# A nanobody against the toxin RelE

The target was the addiction module toxin RelE from the Parcubacteria group.

Target sequence: MRVLYSSRFLQSFGKLPVKIQDEFRRREDIFRRNPFDPILKTHKLKDRSDWAFLVTYEIRVIFIFRKDLFRFLDIGDHSIYRNK

Starting nanobody, numbered sequentially along the chain: QVQLVESGGGLVQAGGSLRLSCAASGITSSIDLMGWYRQAPGKERELVAGIIIGDGTTYYADSVKGRFTISRDNAKNTVYLQMNSLKPEDTAVYYCAAIVTLRGERTYWGQGTQVTVSS

The predicted pose of the binder on its target:
Amino acid sequence: MRVLYSSRFLQSFGKLPVKIQDEFRRREDIFRRNPFDPILKTHKLKDRSDWAFLVTYEIRVIFIFRKDLFRFLDIGDHSIYRNK
Amino acid sequence: QVQLVESGGGLVQAGGSLRLSCAASGITSSIDLMGWYRQAPGKERELVAGIIIGDGTTYYADSVKGRFTISRDNAKNTVYLQMNSLKPEDTAVYYCAAIVTLRGERTYWGQGTQVTVSS
């Protein structure tokens, strides 16, 4: 599995509280083993081409993928759905 | 592994300026972000400024926007924080951070440098 991070993702990630950054690392480890692990709540977004998984109750990652190449597009609260 | 060495902290009067430096060494090719965080007594460590290594995009906390500037030496793994129009509320320990998002990696922190702004 290869993961690429967009510039928008990296900017949003850097602005998150440090403890949420740390939780993302734990969730990404799970994601790399199985993107569809039930704890992640991974789902395709309605009427969109991108997917989401949860980092915390309030923080998610939106992403796209083909085969084993994943692109993380943004991270944050529900407002990131409006910034696409 | 990444080692970070900060310098440039100190005591300055309100309205003054300081420039912080952070030199990264070791295995630095996987660093995605470099930046500065600060921690005042009794508060959580918070973002000050960051720079995306791959494209040079900078970002700032709202509290420092227009007063602080982050920059990077293109030839070296060194970032700078130019702090102008300093206020007493900027008093904190400033930490350089190197953020690696590669699998199994972590954020690397400097030891911190004290910035004290007197009125």

All structures were computed, and each mutation's effect was inferred from those predictions rather than measured.

## CDR2 and the central loop, CDR3

Engineered into the starting nanobody, Tyr59→Asp/Val100→Gly was predicted to preserve binding. In CDR2, Tyr59 had rested against the target's Gln11, Gly14 and Lys15, whereas aspartate formed a salt bridge with Lys15, perhaps a roughly even trade. In CDR3, glycine kept the hydrogen bond to the target's Arg25, which came from the backbone. Neither mutation was retained.

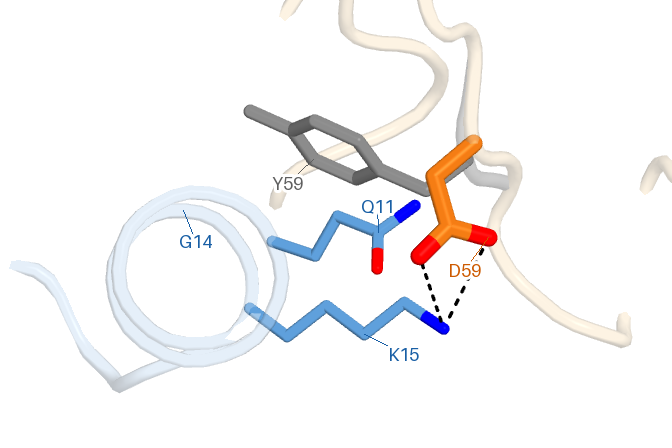
Tyr59→Asp beside the target's Gln11, Gly14 and Lys15, with the old side chain gray, the new one orange and target residues blue. Here and below, any dashes link polar atoms that lie close in one sampled model; the description keeps to bonds found in a majority of the models.

With Ile99→Pro, the binder was predicted to grip the target far worse. Ile99 in CDR3 had leaned on the target's Phe13, but the variant could not be placed reliably on the target. Proline restricts the backbone and lacks an amide hydrogen, which may have disturbed the loop. Isoleucine stayed.

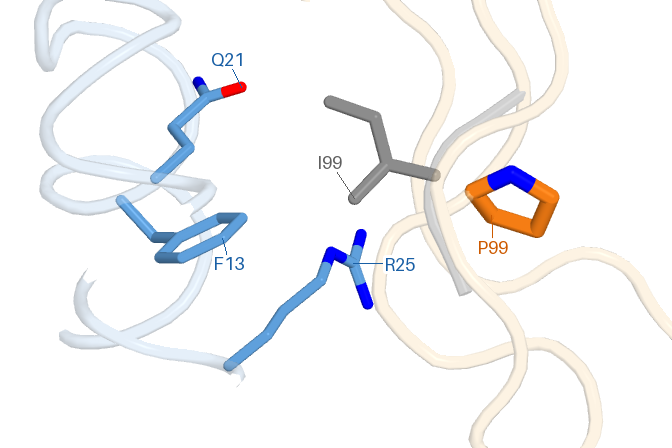
Ile99→Pro, laid onto the earlier pose, with the target's Phe13, Gln21 and Arg25.

When Glu105→Leu was modeled in CDR3, the complex was greatly stabilized. Glutamate had offered a backbone hydrogen bond to the target's Arg25. Leucine instead nestled against the target's Phe13 and Phe24, its backbone bonding to Glu28. Covering aromatic surface with a nonpolar side chain probably outweighed the loss of the backbone bonds from binder residues 100 and 101 and of Asp32's contact with the target's Leu10. This variant became the running best.

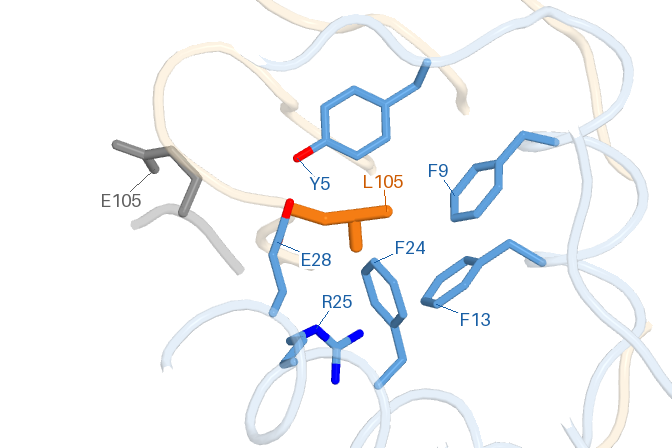
Glu105→Leu, with the old binder laid onto the new pose, among the target's Tyr5, Phe9, Phe13, Phe24, Arg25 and Glu28.

Following Gly104→Leu/Leu105→Asn, the binder was predicted to bind far more weakly. Gly104 had only skimmed the target's Tyr5, Glu28 and Arg32, while Leu105 had engaged Phe13 and Phe24. Neither replacement held a consistent contact. Polar asparagine seemed a poor partner for those rings, though losing the flexible glycine may also have hurt. The pair was dropped.

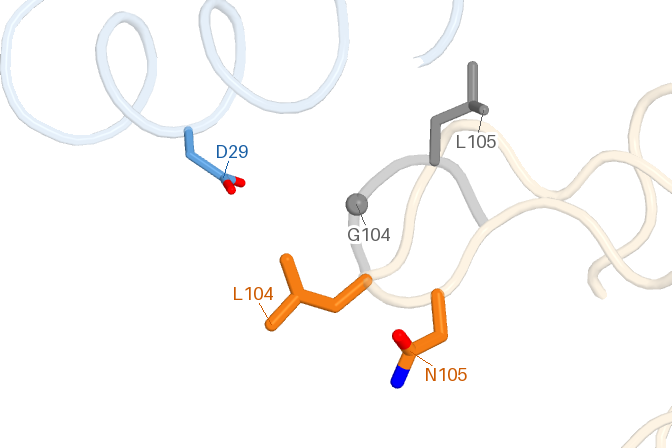
Gly104→Leu/Leu105→Asn, with the old binder laid onto the new pose, near the target's Asp29.

## Around the target's Ser7, Leu10 and Gln11

Relative to the running best, Thr57→Ser did essentially nothing to predicted binding. Threonine in CDR2 had grazed the target's Ser7 and Gln11, and serine grazed only Gln11. The missing methyl group apparently mattered little at this edge, and the mutation was not kept.

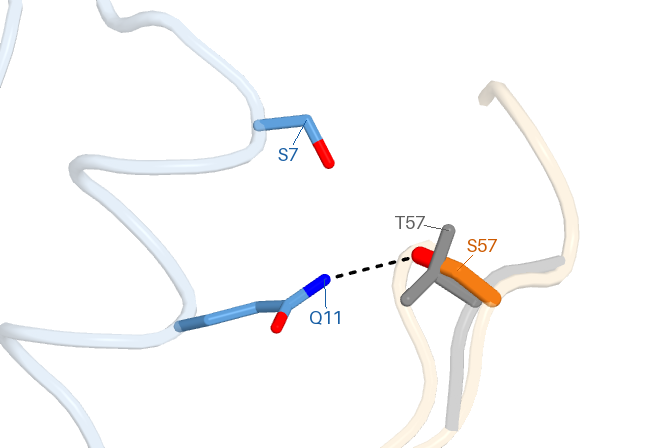
Thr57→Ser near the target's Ser7 and Gln11.

Once the binder acquired Thr57→Lys/Thr101→Leu, the modeled complex was less stable. Lysine remained as peripheral as threonine, and Leu101 in CDR3 met the target's Tyr5 as Thr101 had. The binder even gained contacts, including a salt bridge from Arg106 to the target's Asp29, so the contacts did not explain the decline. Both threonines stayed.

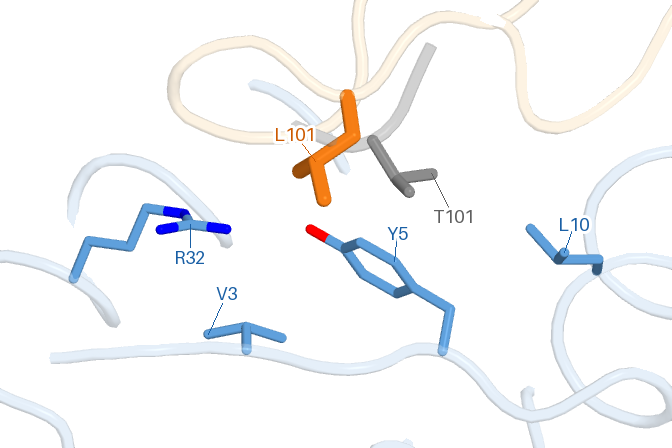
Thr101→Leu with the target's Val3, Tyr5, Leu10 and Arg32.

Introduced into the running best, Ile52→Leu/Asp55→Asn preserved predicted binding. In CDR2, Ile52 had touched the target's Leu10 and Gln11, and leucine shifted to Ser7 and Leu10. Asn55 lost aspartate's hydrogen bond to the target's Ser7, suggesting that this bond was dispensable or was compensated for. The running best stood.

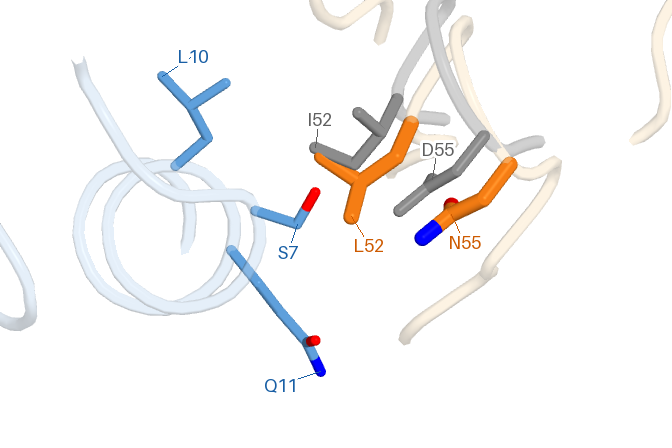
Ile52→Leu/Asp55→Asn beside the target's Ser7, Leu10 and Gln11.

With Leu33→Phe, the binder was expected to grip about the same. Leucine in CDR1 had lain against the target's Leu10, but phenylalanine found no lasting partner. The binder's Tyr37 and Tyr59 also lost some packing, while Leu105 reached the target's Tyr5. The larger ring brought no evident advantage and was not adopted.

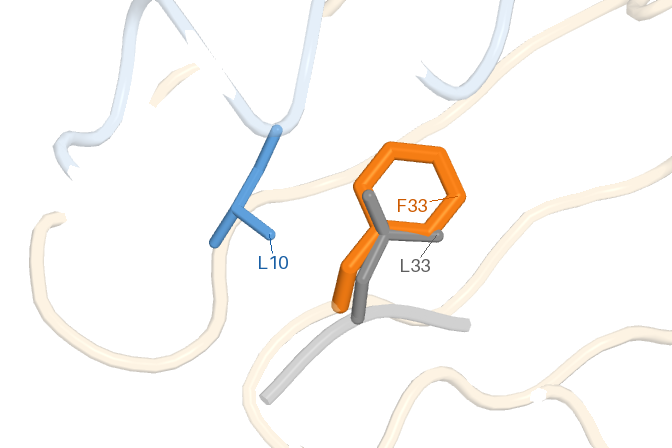
Leu33→Phe beside the target's Leu10.

When Ile52→Lys/Arg106→Lys was modeled, the complex was destabilized. Lys52 hydrogen-bonded to the target's Ser7 and Gln11 but gave up isoleucine's contact with Leu10, and the binder's Asp55 lost its bond to Ser7. Residue 106 in CDR3 stayed at the fringe of the target's Arg25. The new polar bonds may have been poor payment for the nonpolar contact, and the pair was discarded.

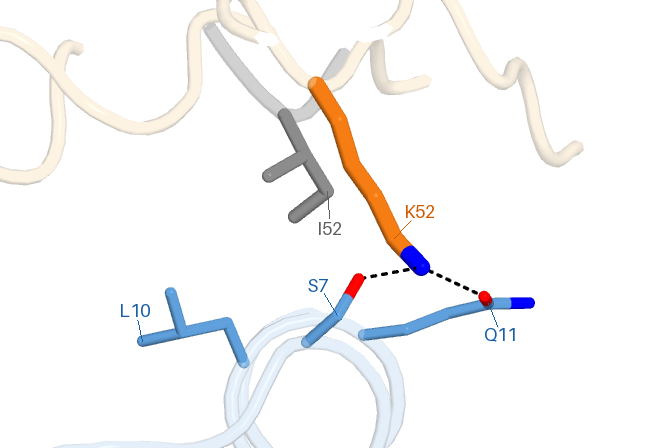
Ile52→Lys with the target's Ser7, Leu10 and Gln11.

## CDR3 and its partners in CDR1 and CDR2

Following Tyr59→Asn/Leu105→Phe, the binder was predicted to bind more weakly. Asn59 kept tyrosine's contact with the target's Lys15 but lost Gln11. Phe105 retained leucine's partners and spread onto the target's Tyr5, Phe9 and Leu10. Touching more residues was therefore no guarantee of improvement, although either mutation could have caused the loss. Neither was kept.

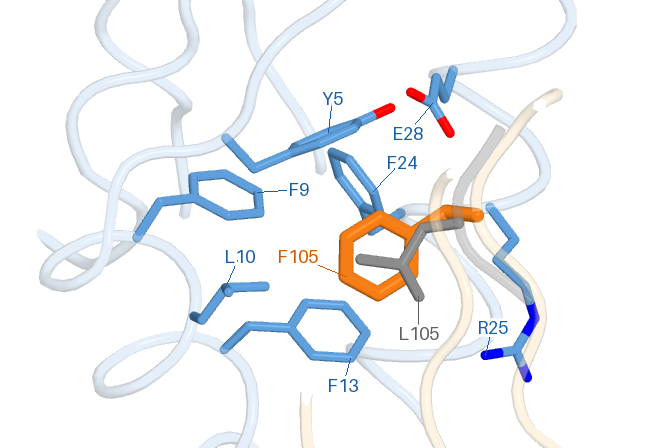
Leu105→Phe among the target's Tyr5, Phe9, Leu10, Phe13, Phe24, Arg25 and Glu28.

What Ile52→Val/Thr101→Asn did to predicted binding was improve it. The smaller valine held on to the target's Leu10 and released Gln11, which the binder's Thr57 picked up. Asn101 kept threonine's contact with the target's Tyr5 and added a hydrogen bond to the backbone of Val3, a task well suited to an amide. Their separate contributions were unknown, and both entered the running best.

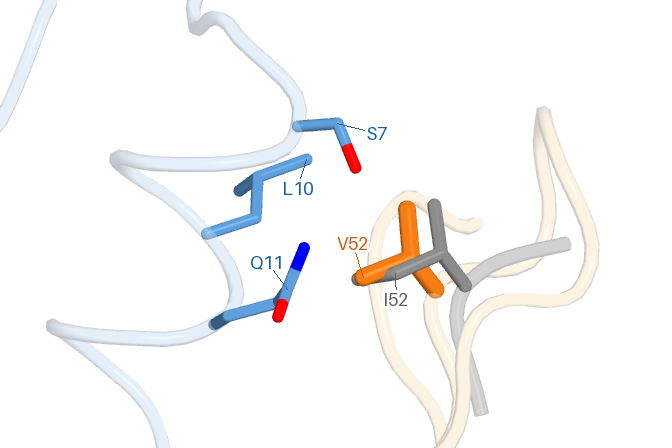
Ile52→Val beside the target's Ser7, Leu10 and Gln11.

After the binder acquired Leu33→Phe/Gly104→Leu, the computed complex was far less stable. Phe33 contacted the target's Leu10 as leucine had, and Leu104 pressed against Arg25, Glu28 and Asp29, where glycine had made little contact. Meanwhile, the binder's framework Tyr37 lost its hold on the target's Val18 and Gln21. Since Leu33→Phe alone had been neutral earlier, suspicion fell on position 104, where the loop may have needed glycine's small size or flexibility. Both were rejected.

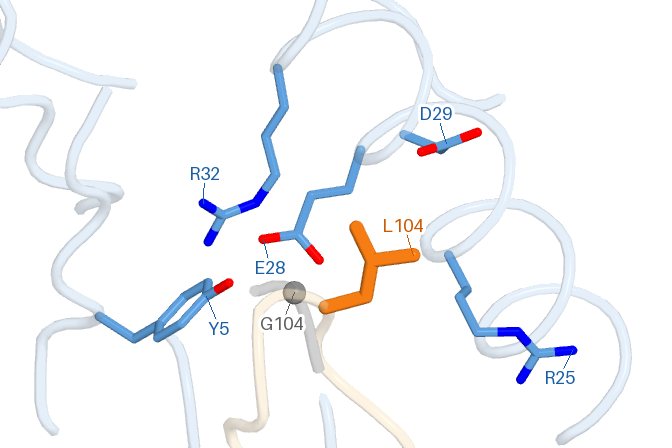
Gly104→Leu with the target's Tyr5, Arg25, Glu28, Asp29 and Arg32.

Engineered into the updated running best, Thr57→Ser again preserved predicted binding. Threonine now rested on the target's Gln11, while serine merely brushed Ser7 and Gln11. Even this closer contact appeared to be worth little. Threonine remained.

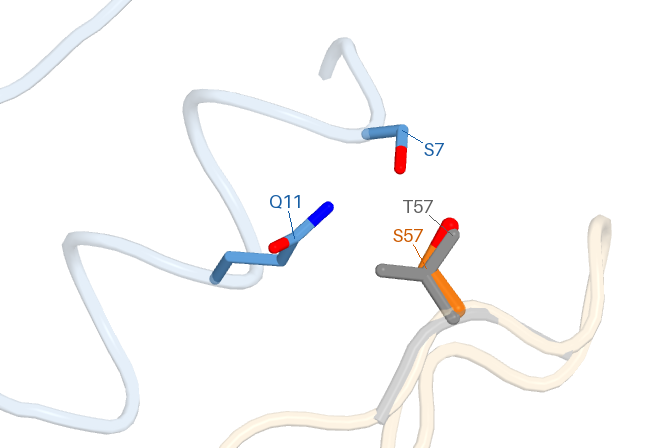
Thr57→Ser beside the target's Ser7 and Gln11.

With Val52→Leu/Arg103→Trp, the binder was predicted to grip worse. Leu52 extended valine's contact with the target's Leu10 to Ser7 and Gln11. In CDR3, Trp103 hovered near the target's Asp29 and Arg32, engaging them no more firmly than arginine had engaged Arg32. The binder's Asn101 lost its bond to the target's Val3, possibly because the loop shifted. The pair was set aside.

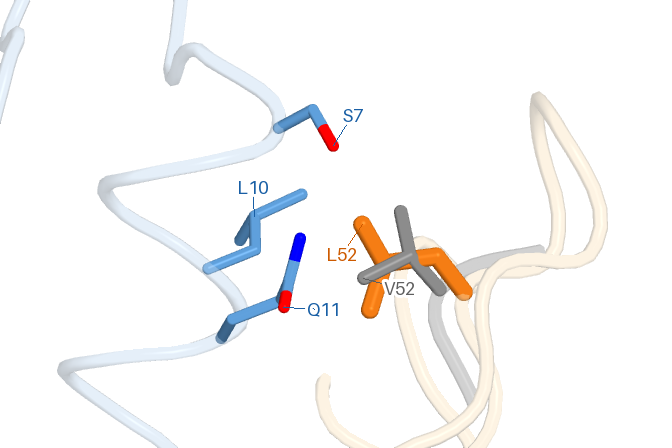
Val52→Leu with the target's Ser7, Leu10 and Gln11.

When Val52→Ile/Asn101→Leu was modeled, the complex was destabilized. Isoleucine also reached beyond the target's Leu10 to Ser7 and Gln11. Leu101 still met the target's Tyr5, but its side chain could not hydrogen-bond to Val3. Both trials with leucine at 101 had fared worse, hinting at a preference for a polar residue, though neither isolated it. Val52 and Asn101 stayed.

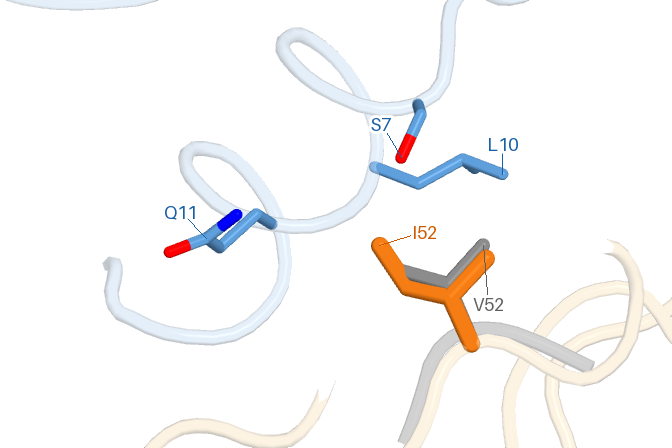
Val52→Ile with the target's Ser7, Leu10 and Gln11.

## The target's aromatic patch and its surroundings

Following Asp55→Ile/Ile99→Pro, the binder was expected to bind more weakly. Ile55 could not make aspartate's hydrogen bond to the target's Ser7, and the binder's Val52 and Thr57 slipped from Leu10 and Gln11. Proline this time kept isoleucine's contact with the target's Phe13, so any harm it did more plausibly came through loop geometry. Neither was carried forward.

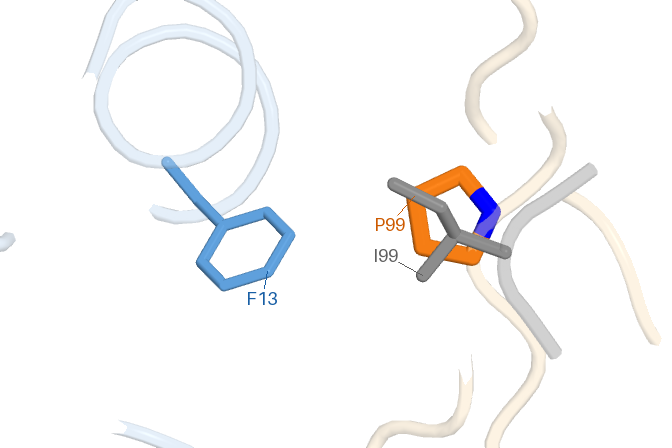
Ile99→Pro beside the target's Phe13.

Relative to the running best, Gly104→Phe/Leu105→Phe reduced predicted binding. Phe104 made no persistent contact where glycine had skimmed the surface. Phe105 added the target's Phe9 to Tyr5, Phe13 and Phe24, but lost leucine's backbone hydrogen bonds to Arg25 and Glu28. The adjacent rings may have pulled the loop out of position, and both were dropped.

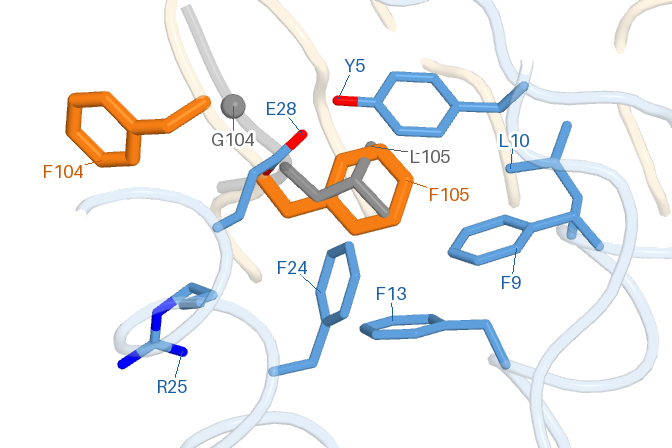
Gly104→Phe/Leu105→Phe with the target's Tyr5, Phe9, Leu10, Phe13, Phe24, Arg25 and Glu28.

Once the binder acquired Asp32→Leu/Ile99→Phe, the modeled complex was more stable. In CDR1, Asp32 had set a charge beside the target's nonpolar Leu10, whereas leucine contacted both Leu10 and Tyr5. Phe99 kept isoleucine's contact with the target's Phe13 and also reached Gln21. Together, the better-matched surfaces probably outweighed the loss of the hydrogen bonds from Asn101 to the target's Val3 and from Leu105 to its Arg25. The pair joined the running best.

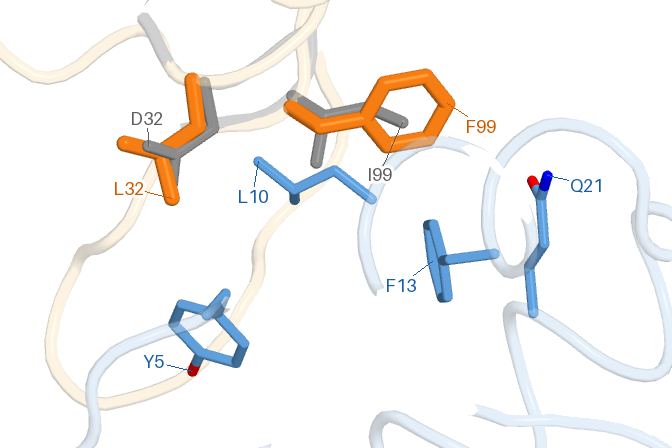
Asp32→Leu/Ile99→Phe with the target's Tyr5, Leu10, Phe13 and Gln21.

Built into the running best, Leu105→Ile was predicted to preserve binding. Isoleucine lay against the same Tyr5, Phe13 and Phe24 of the target and kept the backbone bond to Glu28, though not the one to Tyr5. The site seemed to accept either aliphatic shape, and leucine was retained.

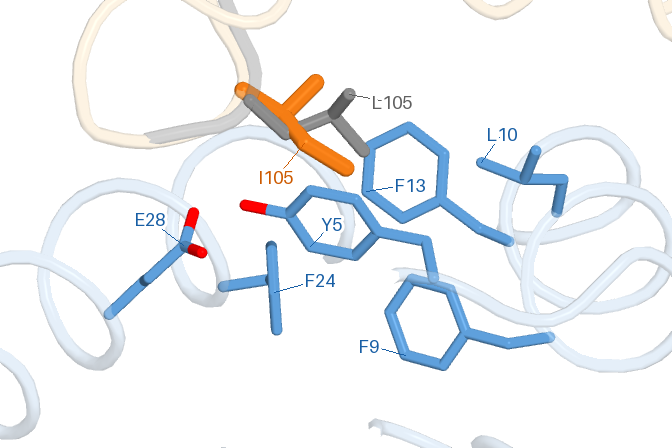
Leu105→Ile among the target's Tyr5, Phe9, Leu10, Phe13, Phe24 and Glu28.

## What the target asks of a binder

The best design overall carried Asp32→Leu/Ile52→Val/Ile99→Phe/Thr101→Asn/Glu105→Leu. Its interface was modeled with confidence, and its predicted binding was far better than the starting nanobody's.

Final sequence: QVQLVESGGGLVQAGGSLRLSCAASGITSSILLMGWYRQAPGKERELVAGIVIGDGTTYYADSVKGRFTISRDNAKNTVYLQMNSLKPEDTAVYYCAAFVNLRGLRTYWGQGTQVTVSS

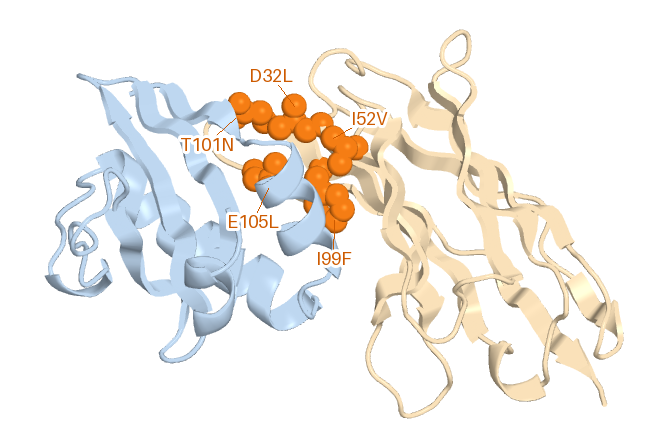
The final complex, with the target pale blue, the binder pale orange and side chains that differ from the start as orange spheres.

Above all, the predictions favored nonpolar cover for the target's Tyr5, Leu10, Phe13 and Phe24. The clearest evidence came from binder position 105, where leucine far surpassed glutamate and isoleucine served about as well. Leu32 with Phe99, and compact Val52 with polar Asn101, were favored as pairs.

Around this core, the binder's framework Tyr37, Leu47 and Trp109 met the target's helical stretch from Gly14 to Gln21, and Glu44 formed a salt bridge with Lys19. Apart from Arg106, which paired with the target's Asp29 but was tested only alongside another mutation, the final binder's other salt-bridge possibilities went unrealized. Its positions 33 and 57 tolerated phenylalanine and serine, respectively, without benefit.

The predictions argued against proline at binder position 99. Less directly, because other mutations came along, they disfavored bulk in place of Gly104, lysine at 52, leucine at 101, and asparagine or phenylalanine at 105. They favored nonpolar side chains that fitted the target's aromatic patch, on a loop that kept its glycine, over side chains that merely touched more of the surface.